A surface that mixes nonpolar side chains with acidic and basic ones poses a chemical problem: a binder gains by covering greasy groups, but pays to strip water from charged ones. Here a 75-residue minibinder faces such a site on the UPF0178 protein AC622_05295 from Bacillaceae. All structures and binding effects described here come from computation, not experiment.

Target sequence, possibly one domain of the protein: MRDVEIQKKSHLTVYVDADACPVKTEVQQVCEPYDVNIKFVAAYTNTTNRYPDVSWVWVEPGRDSADFYILNHVKSGDIVVTEDLGLAAGCLAKAAYVVTSRGKEIKDSEIDLFLETRHLHANARRSGKYEKGPKKIKMIDKSAFTETMKKILSKIEGF

Starting binder: DFDGFSIEELYEILEFLFSMLRFLGRLLQSPDSGLSPEERRIVQEIFKALYRMYRRARERLEEMEEEEEEEEEQQ

This is the structural model for those sequences.
Amino acid sequence: MRDVEIQKKSHLTVYVDADACPVKTEVQQVCEPYDVNIKFVAAYTNTTNRYPDVSWVWVEPGRDSADFYILNHVKSGDIVVTEDLGLAAGCLAKAAYVVTSRGKEIKDSEIDLFLETRHLHANARRSGKYEKGPKKIKMIDKSAFTETMKKILSKIEGF
Amino acid sequence: DFDGFSIEELYEILEFLFSMLRFLGRLLQSPDSGLSPEERRIVQEIFKALYRMYRRARERLEEMEEEEEEEEEQQ
């Protein structure tokens, strides 16, 4: 009974810029069976009563405050949910995992490929979407996100 | 080559490099950037170079912080 070495698994944190993330519910759901910390980072001007069981981090309003918080606190093995290339680069340099809200894992060895595929046409064709404006998250995107997160969480935790 | 910097200086360097990475990354991700294909390639190469510098500075900072912690424990 004392083989509950669960404490070895409890230091992993999933960071989310909550003001920009369209998959907050999916983060919470996919992480539930894993013993991980979830931190939603948001400007204190955007306080909310939604997601009361998540650990909230309130930062100064401003263009980059959430990104600086995440970069300064992320550790090796943590997970960051972001589309931002600069934050992704910084977090990858700290040996964190980076996942987009559409389920793409950005790896250090693939940063050149990710740079090539960020132009509008490649994104539209790859997603099967023909929309030019802001693209809404679809159920297939949410499923891809959940699947990618499960693969990462299962590998790290040895669950 | 970050051997000559203090821990405080490395933090300042990392902040600067991160700000540049974010600026260039957002430029590359913006549909309205106005970059020609040639300009985009140049910005991508600069981004990659800054990323390599950021990684090296980060590694050096972590080495120095580990050395400082070990010295404190031995005292």

Each mutant is made from the current lead and compared with it, beginning with the starting binder. Replacements always refer to binder positions.

## Mutant 1

Problem: What does F18M+R55I, one replacement in each binder helix, do?

Solution: The modelled interaction gets weaker, and the starting binder remains the lead. Binder Phe18 rests against target Phe68, Leu71 and Leu87, whereas methionine reaches only Leu71. Binder Ile55 still touches target Ala93 but loses arginine's salt bridge to Asp108. Either loss could be responsible.

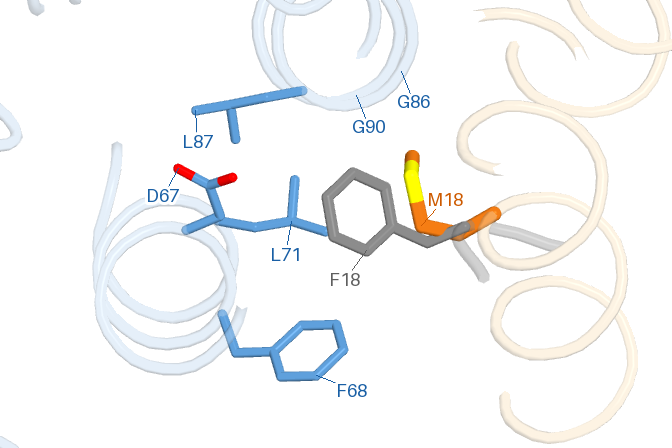
F18M near target Phe68, Leu71 and Leu87, with the old side chain gray, the new one orange and target residues blue. Only one of the repeated predictions is pictured each time, with dashes for its possible hydrogen bonds; the text goes by what most predictions agree on, which may be fewer bonds.

## Mutant 2

Problem: How does L21R+Q29N, both in helix 1, fare?

Solution: Predicted affinity decreases sharply, and no reliable binding arrangement emerges. In the lead, binder Leu21 grazes target Gly86 and Ala89, while binder Gln29 hydrogen-bonds to the backbone of target Glu83 and Leu85. Arginine may be hard to bury there, and asparagine may fall short. The mutant is dropped.

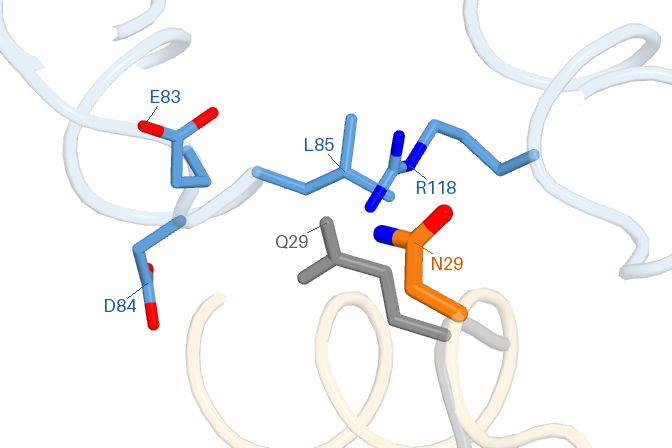
Q29N near target Glu83 and Leu85, with the mutant overlaid on the lead's pose.

## Mutant 3

Problem: What follows from F47Y+K48Y in helix 2?

Solution: The predicted effect is strongly negative, with the binder's placement uncertain, so the lead stands. Binder Phe47 normally lies against target Leu85 and Leu115, where an added hydroxyl might lack a partner. Tyrosine also cannot supply the salt bridge from binder Lys48 to target Asp112.

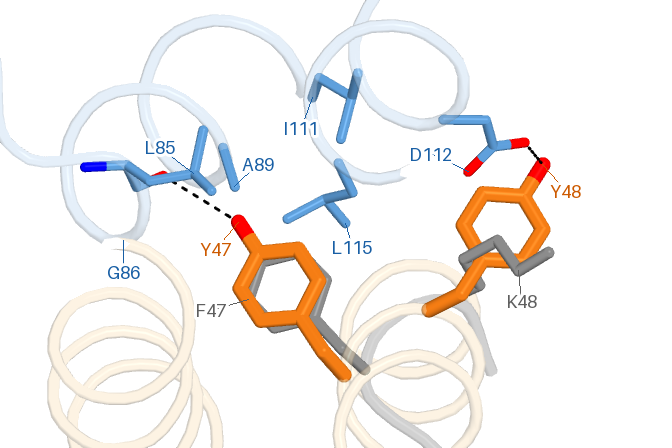
F47Y+K48Y near target Leu85, Asp112 and Leu115.

## Mutant 4

Problem: How does L21Q+Q29E compare with the lead?

Solution: The modelled interaction gets much weaker, leaving no trustworthy pose, and the mutant is discarded. Glutamate matches binder Gln29 in length but cannot donate hydrogen bonds to the target backbone, and it would bring negative charge near target Glu83 and Asp84. Binder position 21 also turns polar, so the cause is ambiguous.

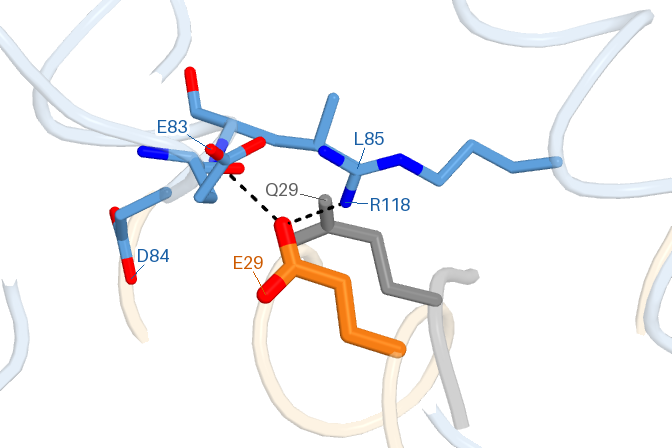
Q29E near target Glu83, Asp84 and Leu85.

## Mutant 5

Problem: What is the effect of Y51Q+R58Y in helix 2?

Solution: Predicted affinity increases, making this the current lead. Binder Gln51 keeps tyrosine's hydrogen bond to target Asp108 and adds one to the Ala89 backbone, though it loses Ile111. Binder Tyr58 lies along target Lys94 without arginine's like charge, which plausibly relieves repulsion.

Elsewhere, binder Glu15 and Leu28 reach target Phe68 and Leu115, respectively, and the binder's Pro31 backbone bonds to target Arg126, while binder Lys48 leaves Leu115. Neither replacement can take sole credit.

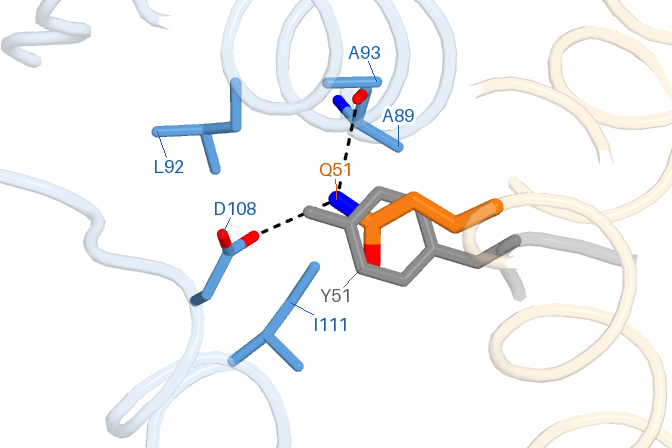
Y51Q near target Ala89, Asp108 and Ile111.

## Mutant 6

Problem: What happens with R22Y+R55T, which exchanges an arginine in each helix?

Solution: A large decrease in predicted affinity rules it out, and its pose is unreliable. In the lead, binder Arg22 forms salt bridges with target Asp64, Asp67 and Asp84, and binder Arg55 with Asp108. Neither replacement can pair with those charges, though which matters more is unresolved.

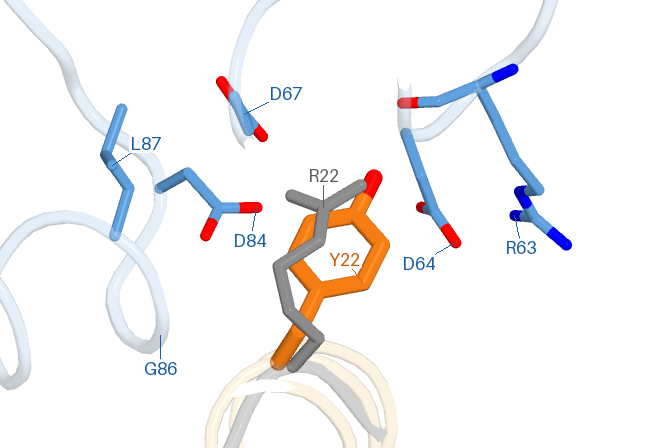
R22Y near target Asp64, Asp67 and Asp84, with the mutant overlaid on the lead's pose.

## Mutant 7

Problem: How does Q51F+R55F, placing rings a helical turn apart, perform?

Solution: The predicted effect is heavily negative, with no dependable pose, and the lead is retained. Binder Gln51 and Arg55 both make polar contacts with target Asp108. Phenylalanines can offer neither a hydrogen bond nor a salt bridge, so together they may leave that carboxylate without a partner.

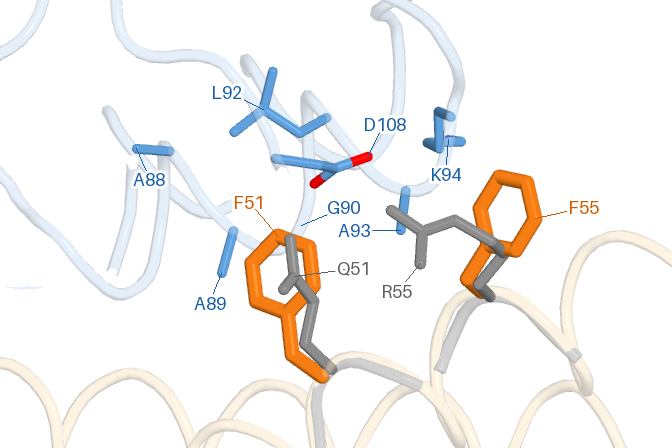
Q51F+R55F near target Ala89, Ala93 and Asp108, with the mutant overlaid on the lead's pose.

## Mutant 8

Problem: What does I13A+R22L, both in helix 1, do?

Solution: The modelled interaction gets stronger, and this mutant becomes the current lead. Binder Leu22 gives up arginine's salt bridges but still touches target Asp64 and Asp67, and adds Phe68 and Gly86. Nonpolar packing may compensate, especially as binder Arg26 pairs with the same aspartates. Binder position 13 has no lasting target contact before or after, although an indirect contribution remains possible.

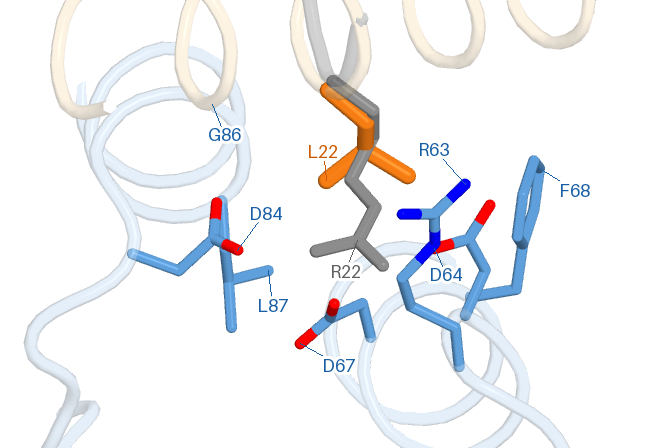
R22L near target Asp64, Asp67, Phe68 and Gly86.

## Mutant 9

Problem: What results from L21K+Q44L, one replacement per helix?

Solution: Predicted affinity decreases greatly, so the lead is kept. The contacts explain little: binder Lys21 skims target Gly86, Ala89 and Gly90 just as leucine does, and binder Leu44 meets target Leu115 as glutamine does. Binder Tyr54 loses target Leu71, while binder Arg40 gains a bond to the Leu115 backbone. An unpaired charge at position 21 is one possible cost.

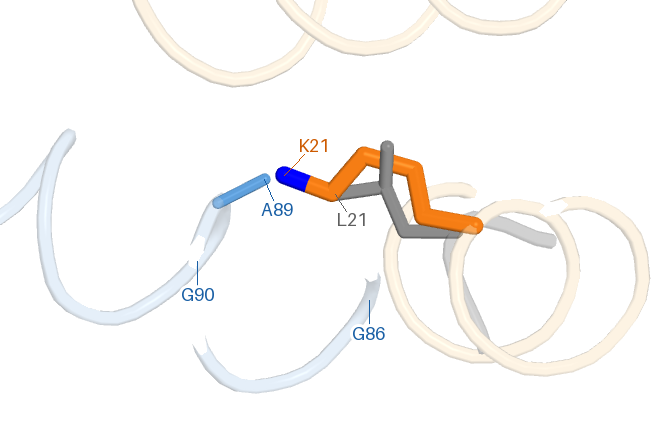
L21K near target Gly86, Ala89 and Gly90.

## Mutant 10

Problem: How does R40F+F47R, a swap within helix 2, fare?

Solution: The modelled interaction gets far weaker, and the swap is rejected. Binder Arg47 gains a salt bridge to target Asp112 but abandons Leu85, Gly86 and Ala89, which phenylalanine covers. Binder Phe40 touches target Leu115 and His119 but loses arginine's hydrogen bond to the latter. The new ion pair apparently cannot repay these losses.

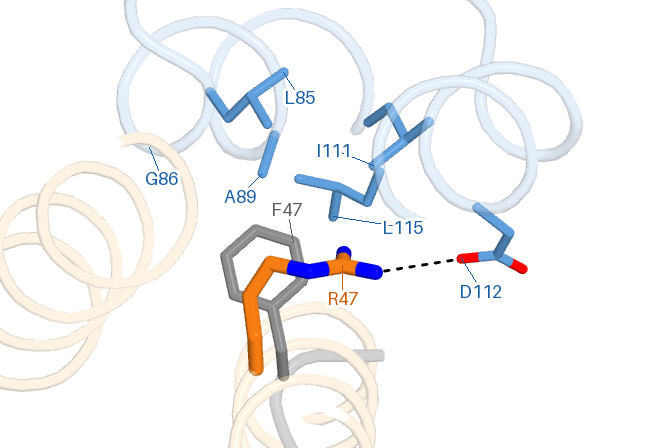
F47R near target Leu85, Gly86, Ala89 and Asp112.

## Mutant 11

Problem: What is the effect of L21Y+R55K, spanning both helices?

Solution: The predicted effect is markedly negative and the pose doubtful, leaving the lead unchanged. Lysine preserves the charge that binder Arg55 presents to target Asp108. Suspicion therefore leans toward binder Tyr21, whose ring may crowd the target's Gly86, Ala89 and Gly90 surface that leucine only brushes.

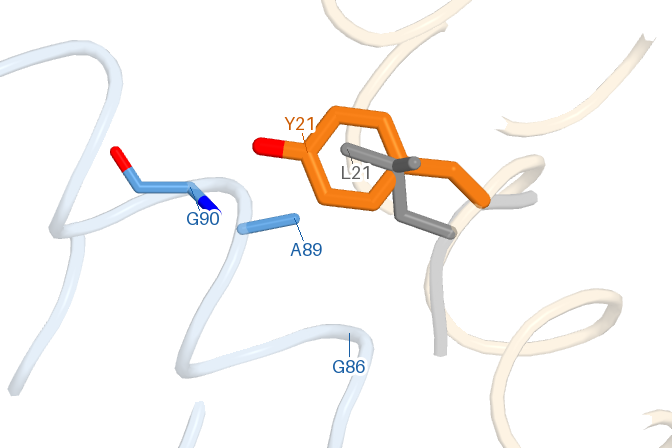
L21Y near target Gly86, Ala89 and Gly90.

## Mutant 12

Problem: What follows when R26D+R55V alters an arginine in each helix?

Solution: Predicted affinity decreases steeply, and the mutant is set aside. Binder Arg26 bridges to target Asp64, Asp67 and Asp84 despite nearby Arg63. Aspartate pairs with Arg63 but faces like charges at Asp64 and Asp84, probably a poor trade. Binder Val55 keeps target Ala93 but forfeits Asp108, and hydrogen bonds to target His119 and Arg126 also disappear.

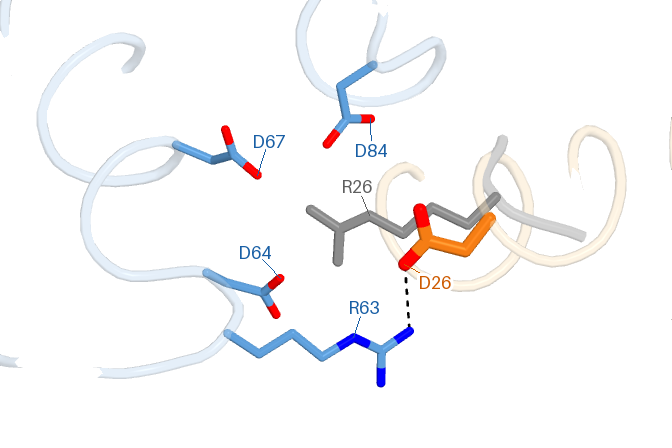
R26D near target Arg63, Asp64, Asp67 and Asp84.

## Mutant 13

Problem: How does Q51E+R55V in helix 2 compare?

Solution: The modelled interaction gets much weaker, with no credible placement, so the lead holds. Binder Gln51 hydrogen-bonds to target Asp108 and the Ala89 backbone. Glutamate would probably repel Asp108, just as valine removes the countercharge of binder Arg55.

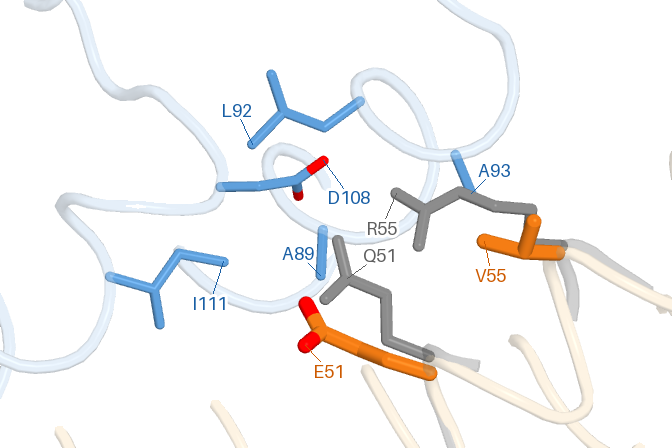
Q51E+R55V near target Ala89, Ala93 and Asp108, with the mutant overlaid on the lead's pose.

## Mutant 14

Problem: What do the branched side chains of E15V+F18I do in helix 1?

Solution: The predicted effect is negative and large, and neither replacement is kept. Binder Val15 scarcely reaches target Phe68, which glutamate lies against. Binder Ile18 retains target Phe68 and Leu71 but loses Asp67 and Leu87, although binder Leu22 picks up Leu87. Like methionine earlier, isoleucine seems to fill less of this patch than phenylalanine.

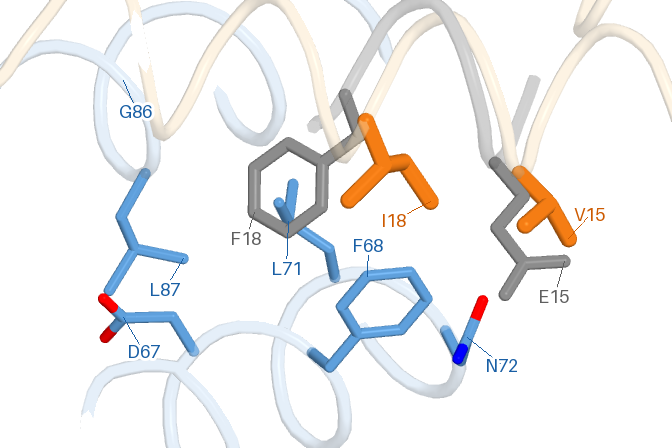
E15V+F18I near target Asp67, Phe68, Leu71 and Leu87.

## Mutant 15

Problem: What happens with L28V+K48I, one replacement in each helix?

Solution: Predicted affinity decreases substantially, and the lead stays. Binder Leu28 touches target Leu115 and binder Lys48 pairs with target Asp112, but neither replacement holds a stable contact. The binder shifts and loses hydrogen bonds to target His119 and Arg126, suggesting that one or both original residues help position it.

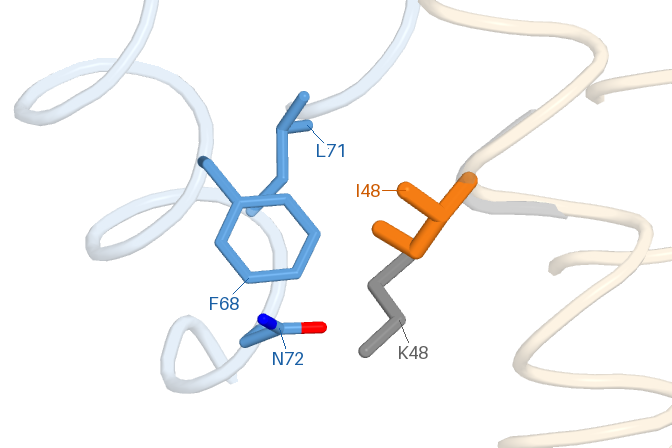
K48I with target Phe68, Leu71 and Asn72, showing the previous binder overlaid on the new pose.

## Mutant 16

Problem: How does F18Y+Q29R in helix 1 fare?

Solution: The modelled interaction gets far weaker, and the mutant is discarded. It binds in a different pose: binder Tyr18 leaves the target's Phe68 patch for Leu115, Glu116 and His119. Binder Arg29 trades glutamine's backbone hydrogen bonds for salt bridges to target Asp108 and Asp112. These new contacts probably reflect a disrupted original fit.

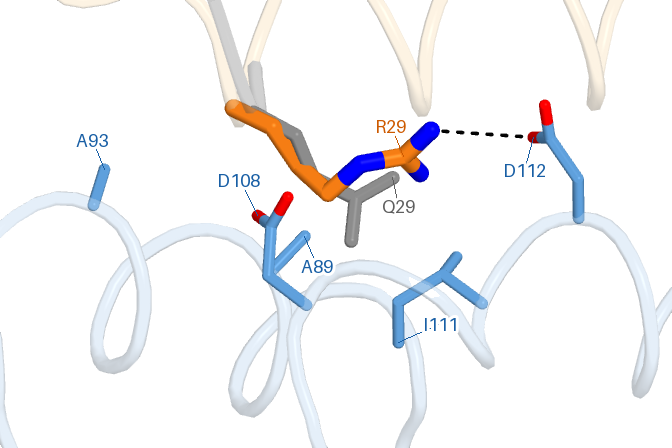
Q29R near target Asp108 and Asp112, showing the previous binder overlaid on the new pose.

## Mutant 17

Problem: What does Q51F+Y54F do in helix 2?

Solution: The predicted effect is positive, giving a new current lead. Binder Phe51 loses glutamine's hydrogen bonds but lies against target Ala89, Asp108 and Ile111. Binder Phe54 keeps target Leu71 and Ala93 and exchanges Lys94 for Gly90. Elsewhere, binder Leu22 gains target Leu87, and binder Lys48 takes over Leu115 from Leu28.

Better nonpolar packing may explain the gain. Unlike in mutant 7, binder Arg55 remains to pair with Asp108, suggesting that Phe51 is not itself the earlier obstacle.

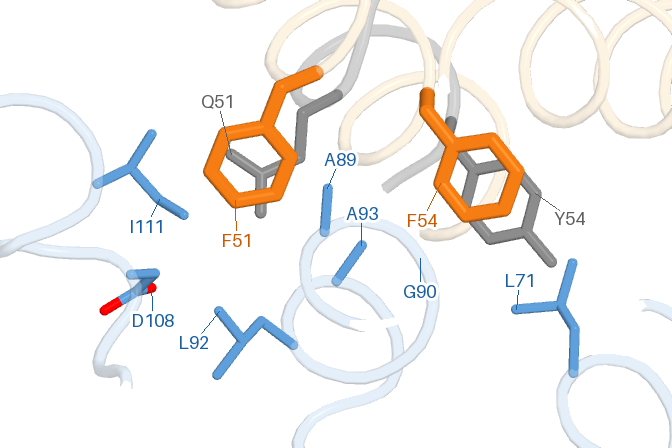
Q51F+Y54F near target Leu71, Ala89, Gly90, Ala93 and Ile111.

## Mutant 18

Problem: What results from K48R+R55K, which exchanges basic residues in helix 2?

Solution: Predicted affinity is essentially unchanged, and the lead is retained. Binder Arg48 still bridges to target Asp112, and binder Lys55 to target Asp108. Position 48 loses target Leu115, but binder Leu28 regains it. Charge appears to matter more here than side-chain identity, which also points toward L21Y as the difficulty in mutant 11.

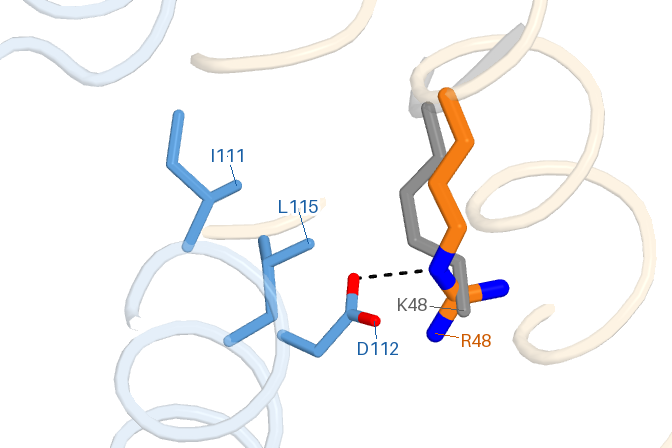
K48R near target Asp112 and Leu115.

## What the predictions favor

Mutant 17 is the best design overall, carrying I13A+R22L+Y51F+Y54F+R58Y relative to the start. Its predicted affinity is far higher than the starting binder's, and its interface is modelled with confidence.

Final binder: DFDGFSIEELYEALEFLFSMLLFLGRLLQSPDSGLSPEERRIVQEIFKALFRMFRRAYERLEEMEEEEEEEEEQQ

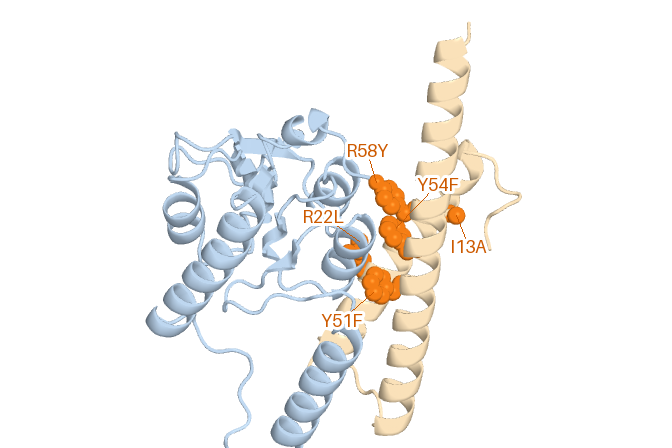
The final complex, with the target pale blue, the binder pale orange and side chains that differ from the start as orange spheres.

Because replacements come in pairs, individual preferences are inferences. The predictions favor a nonpolar center: binder Phe18 and Leu22 around target Phe68 and Leu87, and binder Phe47, Phe51 and Phe54 across target Leu85, Ala89, Ile111 and Ala93.

Around that center, they favor binder Arg26 at the target's Asp64, Asp67 and Asp84 cluster, and lysine or arginine at binder positions 48 and 55, facing target Asp112 and Asp108. Binder Gln29 suits the target backbone at Glu83 and Leu85, and neutral Tyr58 suits target Lys94.

They disfavor acids at binder positions 26, 29 and 51, polar or bulky substitutes for Leu21, and loss of the positive charge at 48 or 55. They also disfavor replacing Phe18 or Phe47, even where the mutant gains a salt bridge.